Fitting an antibody to Ycf54

Exposed tryptophan, leucine and isoleucine side chains offer a binder something greasy to cover, but at this site they lie among lysines, arginines and a glutamate. The problem is to bury the nonpolar surface while leaving those charges with partners or water. The target is the uncharacterized protein Ycf54 from Pyropia yezoensis, and the binder is an antibody Fv.

Target sequence: MTTYYFALASQNFLLVQEPLEEVFRERVNYYQSNNKAIDFWLIPNPSFLEKPEMISFKNLVPKDAVAIISTNPIFINWLKLRIGYICIGQFEDNLQLSEESLNITVLTDKI

Starting antibody: VH: EVQLVQSGAEVKKPGESLKISCKGSGYNFEDDVIGWVRQMPGKGLEWMGYIFLEMSDTRYSEKFKVQVTISADKSISTAYLQWSSLKASDTAMYYCARVNAGGRFYGYFDVWGQGTLVTVSS VL: DIVMTQTPLSLSVTPGQPASISCRSSQSLADIAGRNELHWYLQKPGQSPQLLIYEVSNRFSGVPDRFSGSGSGTDFTLKISRVEAEDVGVYYCMQTLSAPLTFGQGTKVEIK

In silico complex, binder last:
Amino acid sequence: MTTYYFALASQNFLLVQEPLEEVFRERVNYYQSNNKAIDFWLIPNPSFLEKPEMISFKNLVPKDAVAIISTNPIFINWLKLRIGYICIGQFEDNLQLSEESLNITVLTDKI
Amino acid sequence: EVQLVQSGAEVKKPGESLKISCKGSGYNFEDDVIGWVRQMPGKGLEWMGYIFLEMSDTRYSEKFKVQVTISADKSISTAYLQWSSLKASDTAMYYCARVNAGGRFYGYFDVWGQGTLVTVSS
Amino acid sequence: DIVMTQTPLSLSVTPGQPASISCRSSQSLADIAGRNELHWYLQKPGQSPQLLIYEVSNRFSGVPDRFSGSGSGTDFTLKISRVEAEDVGVYYCMQTLSAPLTFGQGTKVEIK
């Protein structure tokens, strides 16, 4: 079981309206410069919202939601300060993260 | 024990420079977010800005971004607030505070420094 | 910037009586998922601020249950069911929805 921390918003807000590409580019550059393993991912329409403990989030978030998840809670808190308006939370799971979910360059290109 | 210890009180004249410090102990300071808060005599609290130490990312309230510089030295677990030219209106108590509470992620201030009183007068 | 307005700015309370402090924001403090990003701090005389309540109604560790918070959107309330001498100080609301983070003006609570 791994604790994941998340930042949650609509896809329109995070992927279209906000400067997420710039924010992610800065974080990716930091990781590359310091030889750090990737510990954050972008998850469109996150299935973790189907968990029973997430019902309040699911009921309040549009069906086209997107989450940024990480094992680093400080990174998620920083996203809240930097972007604002996003919803922060946590859950426990054994996620099987895809290569696309782990590929930060693909994430920044999709934006 | 998690603590933020600030440098001592300062008495300065207008036009002088000043750099005050906030040293963290009892936790991994270098991965944290440190905010600065001003309290003018007899007045309320004003958020000045923050530094995310891991990336040296700084953000300022519009009111303060020309007035001060926020910085840090991670090797000695210390954040700084700096003026290049003090004014009498800079007379205030200055607090540093931790924005992140040991894995809590809501962006509120959970640990505060004791404050640094800065007095600027001729 | 989100403006936070507290009322009253000063309270004089007989020990054992309730107190109520209002905080209003210039815009909704609900995040995209509807959670309200409003917190309360107490600054006792001569001390640094300390966290009382986070996210409207959650008491921070060690905070007595006579403190309670409520509200949503733009209107929030801190209540002290029975004011004690140790509750003297200035109470601030603060929003963390969007930078710049902003505080209310403060409400000074005194014992009369």

Nothing here is measured: all structures and effects on binding are a model's predictions. Antibody residues are marked heavy or light and numbered sequentially along each chain. Each variant is built on the current lead, initially the starting antibody.

Variant 1. Heavy Phe105Tyr adds a hydroxyl to a CDR-H3 ring resting on target Ile88. With this swap, the antibody is predicted to bind about equally well, so the current lead stays. The tyrosine finds no steady partner, but heavy Arg104 and Tyr106 reach target Gln90 and Lys80, perhaps compensating.

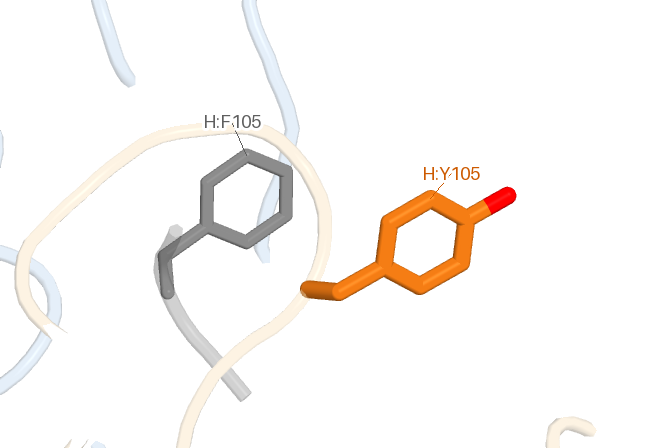
Heavy Phe105Tyr, old side chain gray and new orange, with no target residue (blue in close-ups) near enough to draw. Only one of the repeated predictions is pictured each time, with dashes for its possible hydrogen bonds; the text goes by what most predictions agree on, which may be fewer bonds.

Variant 2. In heavy Glu54Asp + Asp57Ile + Asn100Ile with light Asp31Ser, the old heavy residues pair with target Arg27, Lys36 and Arg82 and hydrogen-bond to Tyr30, Trp78 and Asn77. Light Asp31 touches target Cys87. The model says the set likely diminishes binding greatly. No reliable pose emerges, possibly because so many polar links are disturbed together.

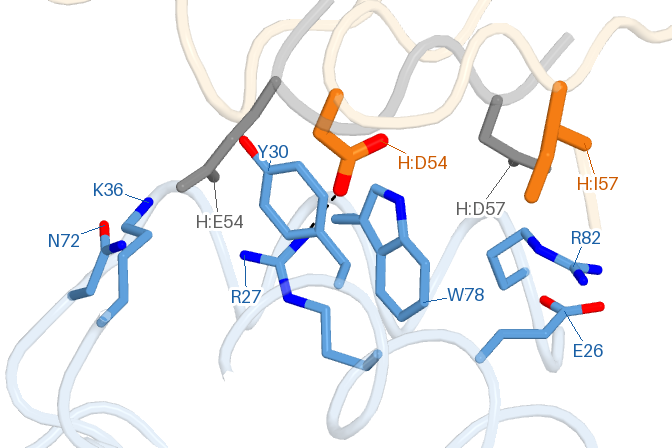
Heavy Glu54Asp + Asp57Ile near target Arg27, Tyr30, Trp78 and Arg82.

Variant 3. Heavy Phe105Met trades the ring on target Ile88 for a flexible chain. The modeled complex suggests this probably loosens binding. Methionine reaches target Ile88, Gly89 and Gln90, while heavy Glu54 loses its hydrogen bond to target Tyr30. These mixed changes offer no clear explanation.

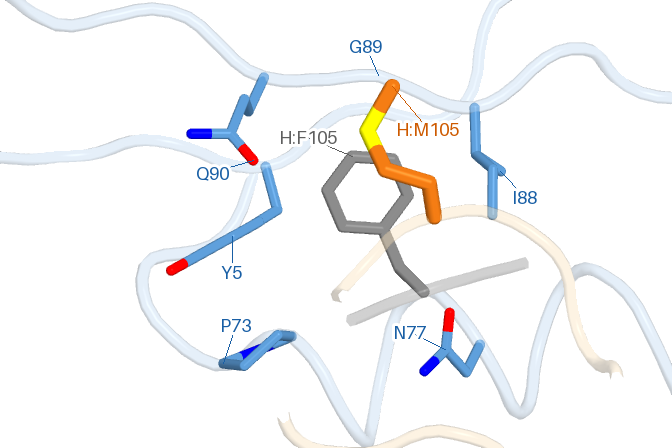
Heavy Phe105Met near target Ile88, Gly89 and Gln90.

Variant 4. Heavy Asp32Met + Tyr50Ile + Phe52Met with light Gln27Phe changes two peripheral residues and two CDR-H2 rings covering target Ile74, Trp78 and Leu81. If these swaps are made, binding is expected to be far worse. The model cannot place the antibody confidently, perhaps for want of those rings.

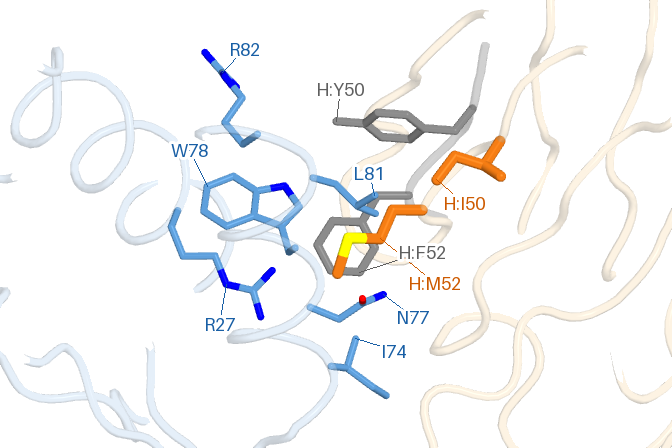
Heavy Tyr50Ile + Phe52Met near target Ile74, Trp78 and Leu81.

Variant 5. Heavy Asp31Tyr + Asp57Gln replaces one aspartate grazing target Ile74 and another bonded to target Trp78 and Arg82. According to the model, the pair likely weakens binding sharply. Glutamine cannot keep the salt bridge to Arg82, but without a dependable pose the cause stays open.

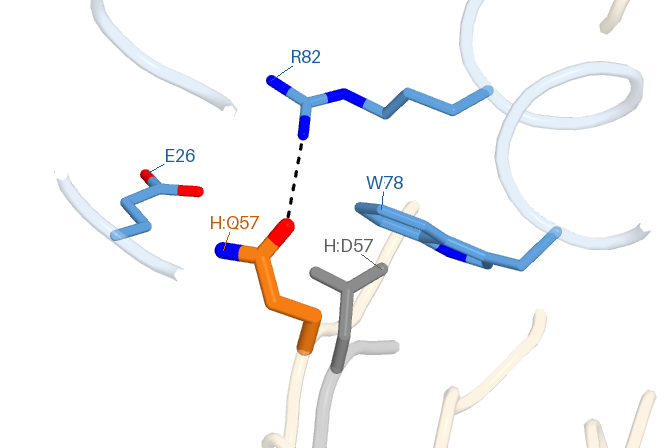
Heavy Asp57Gln near target Glu26, Trp78 and Arg82.

Variant 6. Heavy Asp57Glu + light Asp31Trp lengthens the acid paired with target Arg82 and enlarges a CDR-L1 residue touching target Cys87. Modeling suggests much looser binding. There is no trustworthy structure, though added bulk at either site could be responsible.

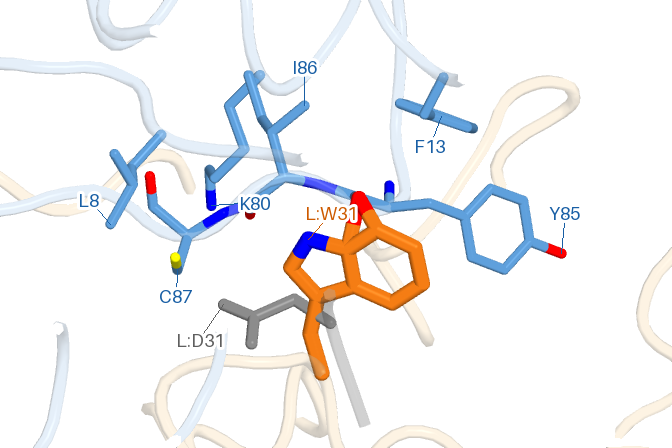
Light Asp31Trp near target Lys80, Tyr85 and Cys87.

Variant 7. Heavy Ala101Leu enlarges a CDR-H3 residue with no steady target contact. With this swap, the antibody is predicted to bind far better, and it becomes the current lead. Leucine lies against target Ile74, Asn77 and Trp78, with a backbone hydrogen bond to Asn77. It likely covers greasy helix surface that alanine cannot reach. Elsewhere, light Asp31 gains a salt bridge to target Lys80, while light Leu101 leaves target Leu81.

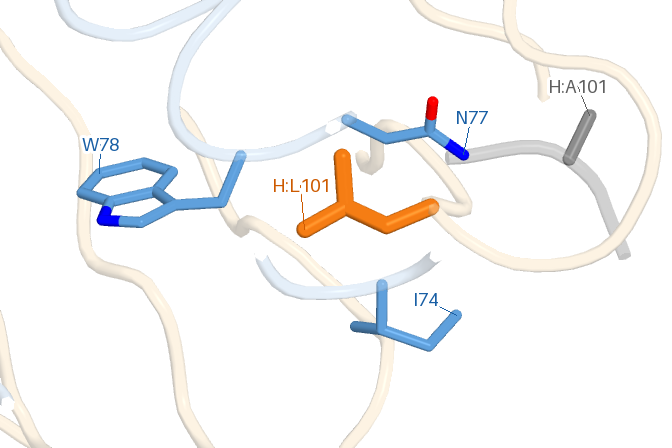
Heavy Ala101Leu near target Ile74, Asn77 and Trp78.

Variant 8. Heavy Val33Lys + light Asp31Met changes a CDR-H1 valine on target Trp78 and Leu81, and the partner of target Lys80. The model indicates that this likely diminishes binding severely. No convincing pose results; putting a charge on nonpolar surface and removing a salt bridge are both plausible costs.

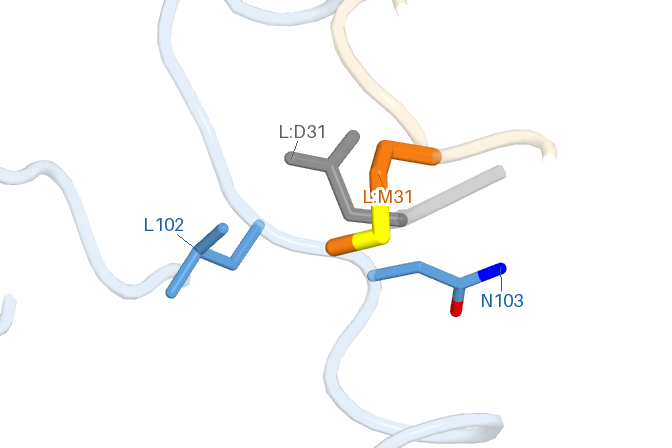
Light Asp31Met with target Leu102 and Asn103.

Variant 9. In light Ile32Leu + Leu101Phe, the isoleucine touches target Ile86 and Cys87 and shares a backbone hydrogen bond with Tyr85, while the CDR-L3 leucine has no steady partner. The modeled complex suggests tighter binding, and both swaps enter the current lead. Light Leu32 keeps those contacts and adds target Ala9 and Val61, and light Phe101 reaches target Leu81. Either could help by burying more nonpolar surface.

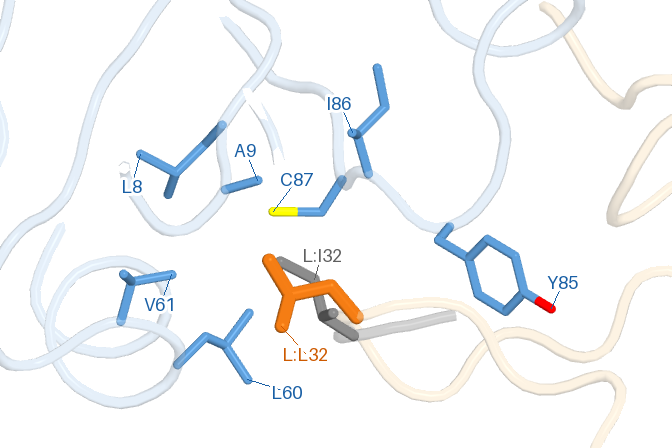
Light Ile32Leu near target Ala9, Val61, Tyr85 and Cys87.

Variant 10. Heavy Met55Asp comes with light Asp31Trp + Leu32Phe + Ala33Tyr. The methionine spans target Glu26, Arg27, Tyr30 and Trp78, and the light residues face target Lys80, Tyr85 and Cys87. If these swaps are made, predicted binding is worse. Heavy Asp55 pairs with target Arg27, and light Phe32 and Tyr33 reach target Phe57. That may not repay the loss of light Asp31's salt bridge and light Leu32's backbone bond.

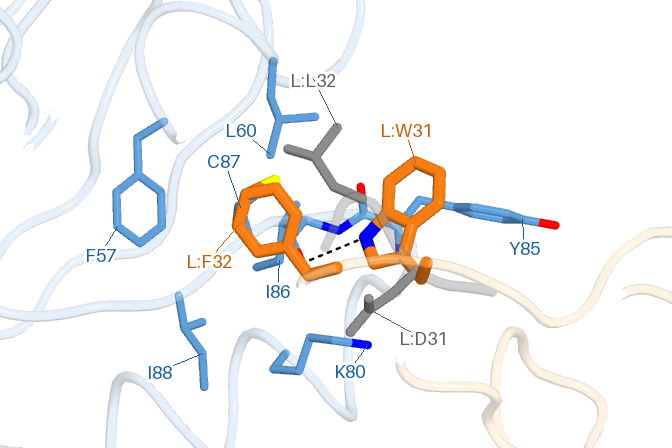
Light Asp31Trp + Leu32Phe near target Phe57, Lys80 and Tyr85.

Variant 11. Heavy Val33Thr + Asp57Ser alters a contact with target Leu81 and an acid lying between target Glu26 and Arg82. From what the model says, this likely has little effect on binding, and neither swap is kept. Threonine still touches Leu81. Serine gives up attraction to Arg82 along with repulsion from Glu26, which may cancel.

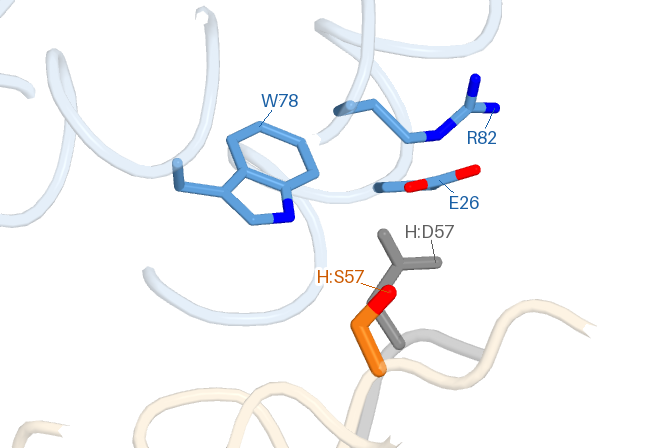
Heavy Asp57Ser near target Glu26, Trp78 and Arg82.

Variant 12. Heavy Asp57Ser + Gly102Ser + Gly103Ser + Tyr108Ala changes that same acid, two glycines grazing target Ile74 and Asn77, and a tyrosine without steady contact. The modeled complex suggests the set tightens binding, making it the current lead. Heavy Ser57 hydrogen-bonds to target Glu26, while the other three add no contacts. Replacing glycines may stiffen CDR-H3, but no single swap can take the credit.

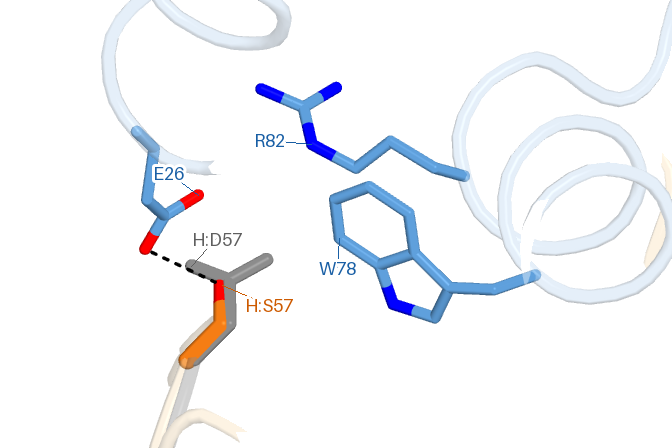
Heavy Asp57Ser with target Glu26, Trp78 and Arg82.

Variant 13. Heavy Arg59Glu + Phe105Met reverses a charge beside target Arg82 and replaces a ring now lying on target Asn77, Lys80 and Leu81. With both swaps, the antibody is expected to bind about equally well, so the current lead stands. Glutamate forms a salt bridge with Arg82 while methionine loses the ring's contacts, plausibly an even trade.

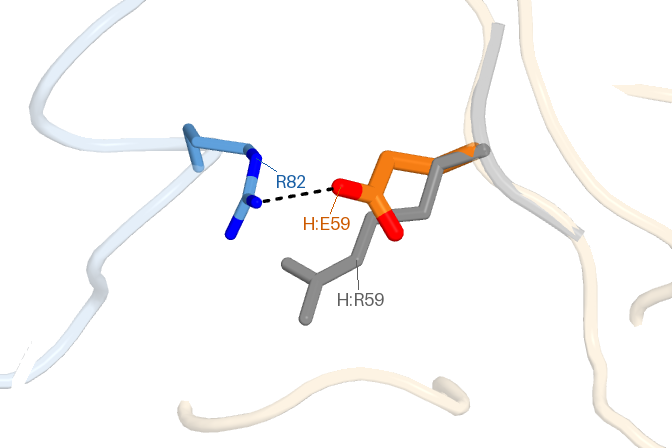
Heavy Arg59Glu near target Arg82.

Variant 14. Light Leu32Ile restores isoleucine where leucine touches target Ala9, Val61, Tyr85 and Cys87. The model says binding is likely unchanged, and leucine stays. Isoleucine keeps the backbone bond to Tyr85 and trades Ala9 and Val61 for Ile86. Either isomer seems to fit, hinting that light Phe101 matters more in variant 9.

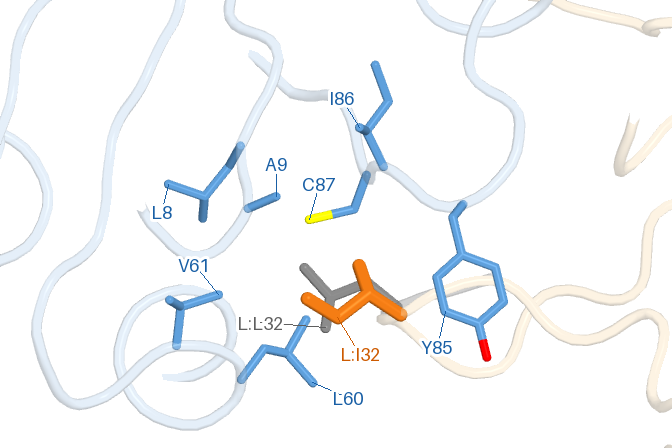
Light Leu32Ile near target Ala9, Val61, Tyr85 and Ile86.

Variant 15. Heavy Val33Phe + Tyr50Glu + Phe52Trp with light Ala33Val reworks the cover over target Ile74, Trp78 and Leu81, plus a faint contact with Leu60 and Cys87. Modeling suggests slightly looser binding. Heavy Trp52 reaches target Arg27 and Phe75, and light Val33 makes firmer contact, but heavy Glu50 has no steady partner. Losing tyrosine's contact with target Leu81 may tip the balance.

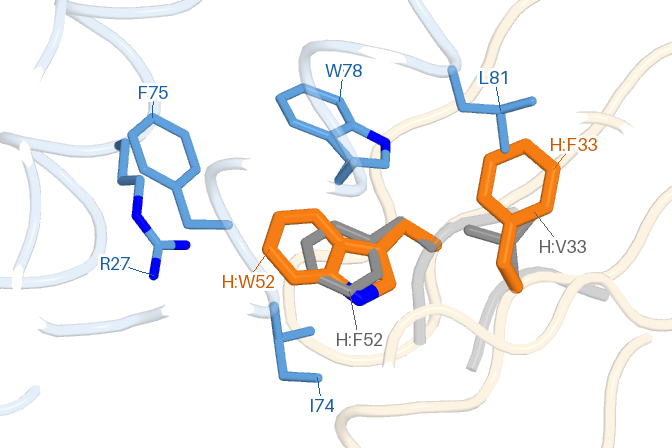
Heavy Val33Phe + Phe52Trp near target Phe75, Trp78 and Leu81.

Variant 16. Heavy Met55Asp alone replaces the methionine across target Glu26, Arg27, Tyr30 and Trp78. If this swap is made, predicted binding is about the same, and methionine is retained. Aspartate still touches Tyr30 and pairs with Arg27, apparently offsetting lost packing. This points toward the light swaps as the trouble in variant 10.

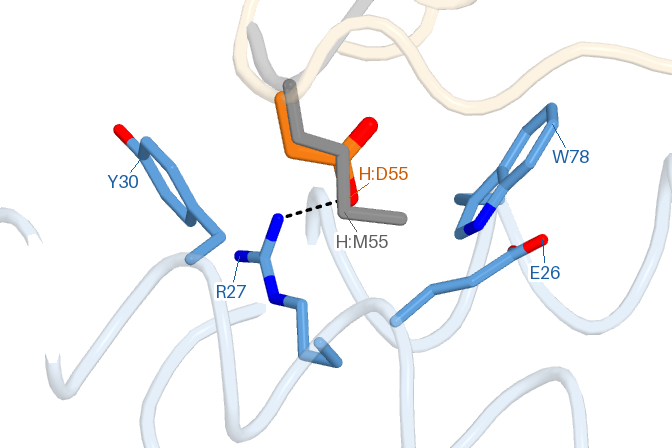
Heavy Met55Asp near target Glu26, Arg27, Tyr30 and Trp78.

Variant 17. Heavy Ser57Asp + Val99Ser + Ser102Thr with light Leu32Ile changes, respectively, the partner of target Glu26, a valine without steady contact, a serine grazing target Ile74 and the leucine on target Tyr85. By the model's account, this likely diminishes binding. Heavy Thr102 settles on target Ile74, and heavy Asp57 regains both its salt bridge and its repulsion. Heavy Met55 slips off target Tyr30 and Trp78, a possible cost that cannot be traced to one swap.

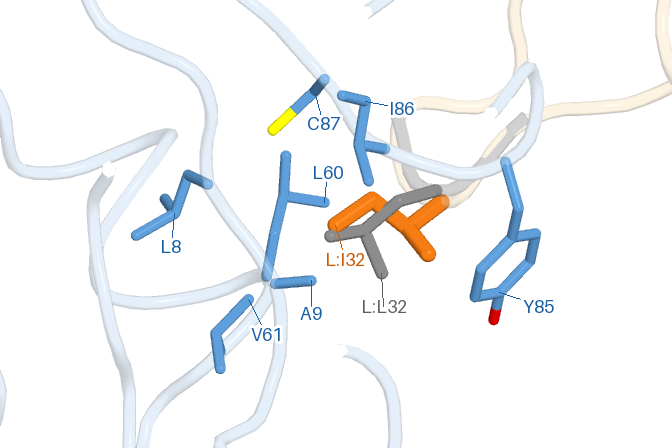
Light Leu32Ile near target Ala9, Val61, Tyr85 and Cys87.

The best design overall is variant 12, predicted to bind far better than the start. It carries heavy Asp57Ser + Ala101Leu + Gly102Ser + Gly103Ser + Tyr108Ala and light Ile32Leu + Leu101Phe.

Final antibody: VH: EVQLVQSGAEVKKPGESLKISCKGSGYNFEDDVIGWVRQMPGKGLEWMGYIFLEMSSTRYSEKFKVQVTISADKSISTAYLQWSSLKASDTAMYYCARVNLSSRFYGAFDVWGQGTLVTVSS VL: DIVMTQTPLSLSVTPGQPASISCRSSQSLADLAGRNELHWYLQKPGQSPQLLIYEVSNRFSGVPDRFSGSGSGTDFTLKISRVEAEDVGVYYCMQTLSAPFTFGQGTKVEIK

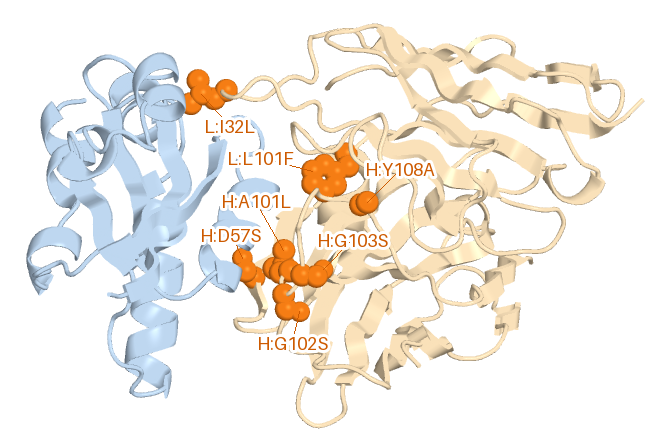
The final complex, target pale blue and antibody pale orange, with side chains that differ from the start as orange spheres.

The predictions chiefly favor nonpolar cover over target Ile74, Trp78 and Leu81. Leucine at heavy 101 is the clearest gain, working alongside heavy Val33 and aromatic rings at heavy 50, 52 and 105 and light 101. At light 32, either leucine or isoleucine supports the backbone bond to target Tyr85.

Around that core, they favor polar partners: light Asp31 and Glu37 for target Lys80, heavy Glu54 for target Arg27, and a small residue such as serine at heavy 57. Heavy 55 accepts methionine or aspartate. They argue against replacing light Asp31, enlarging heavy 57 or putting charges at heavy 33 and 50, though each warning rests on variants with several swaps.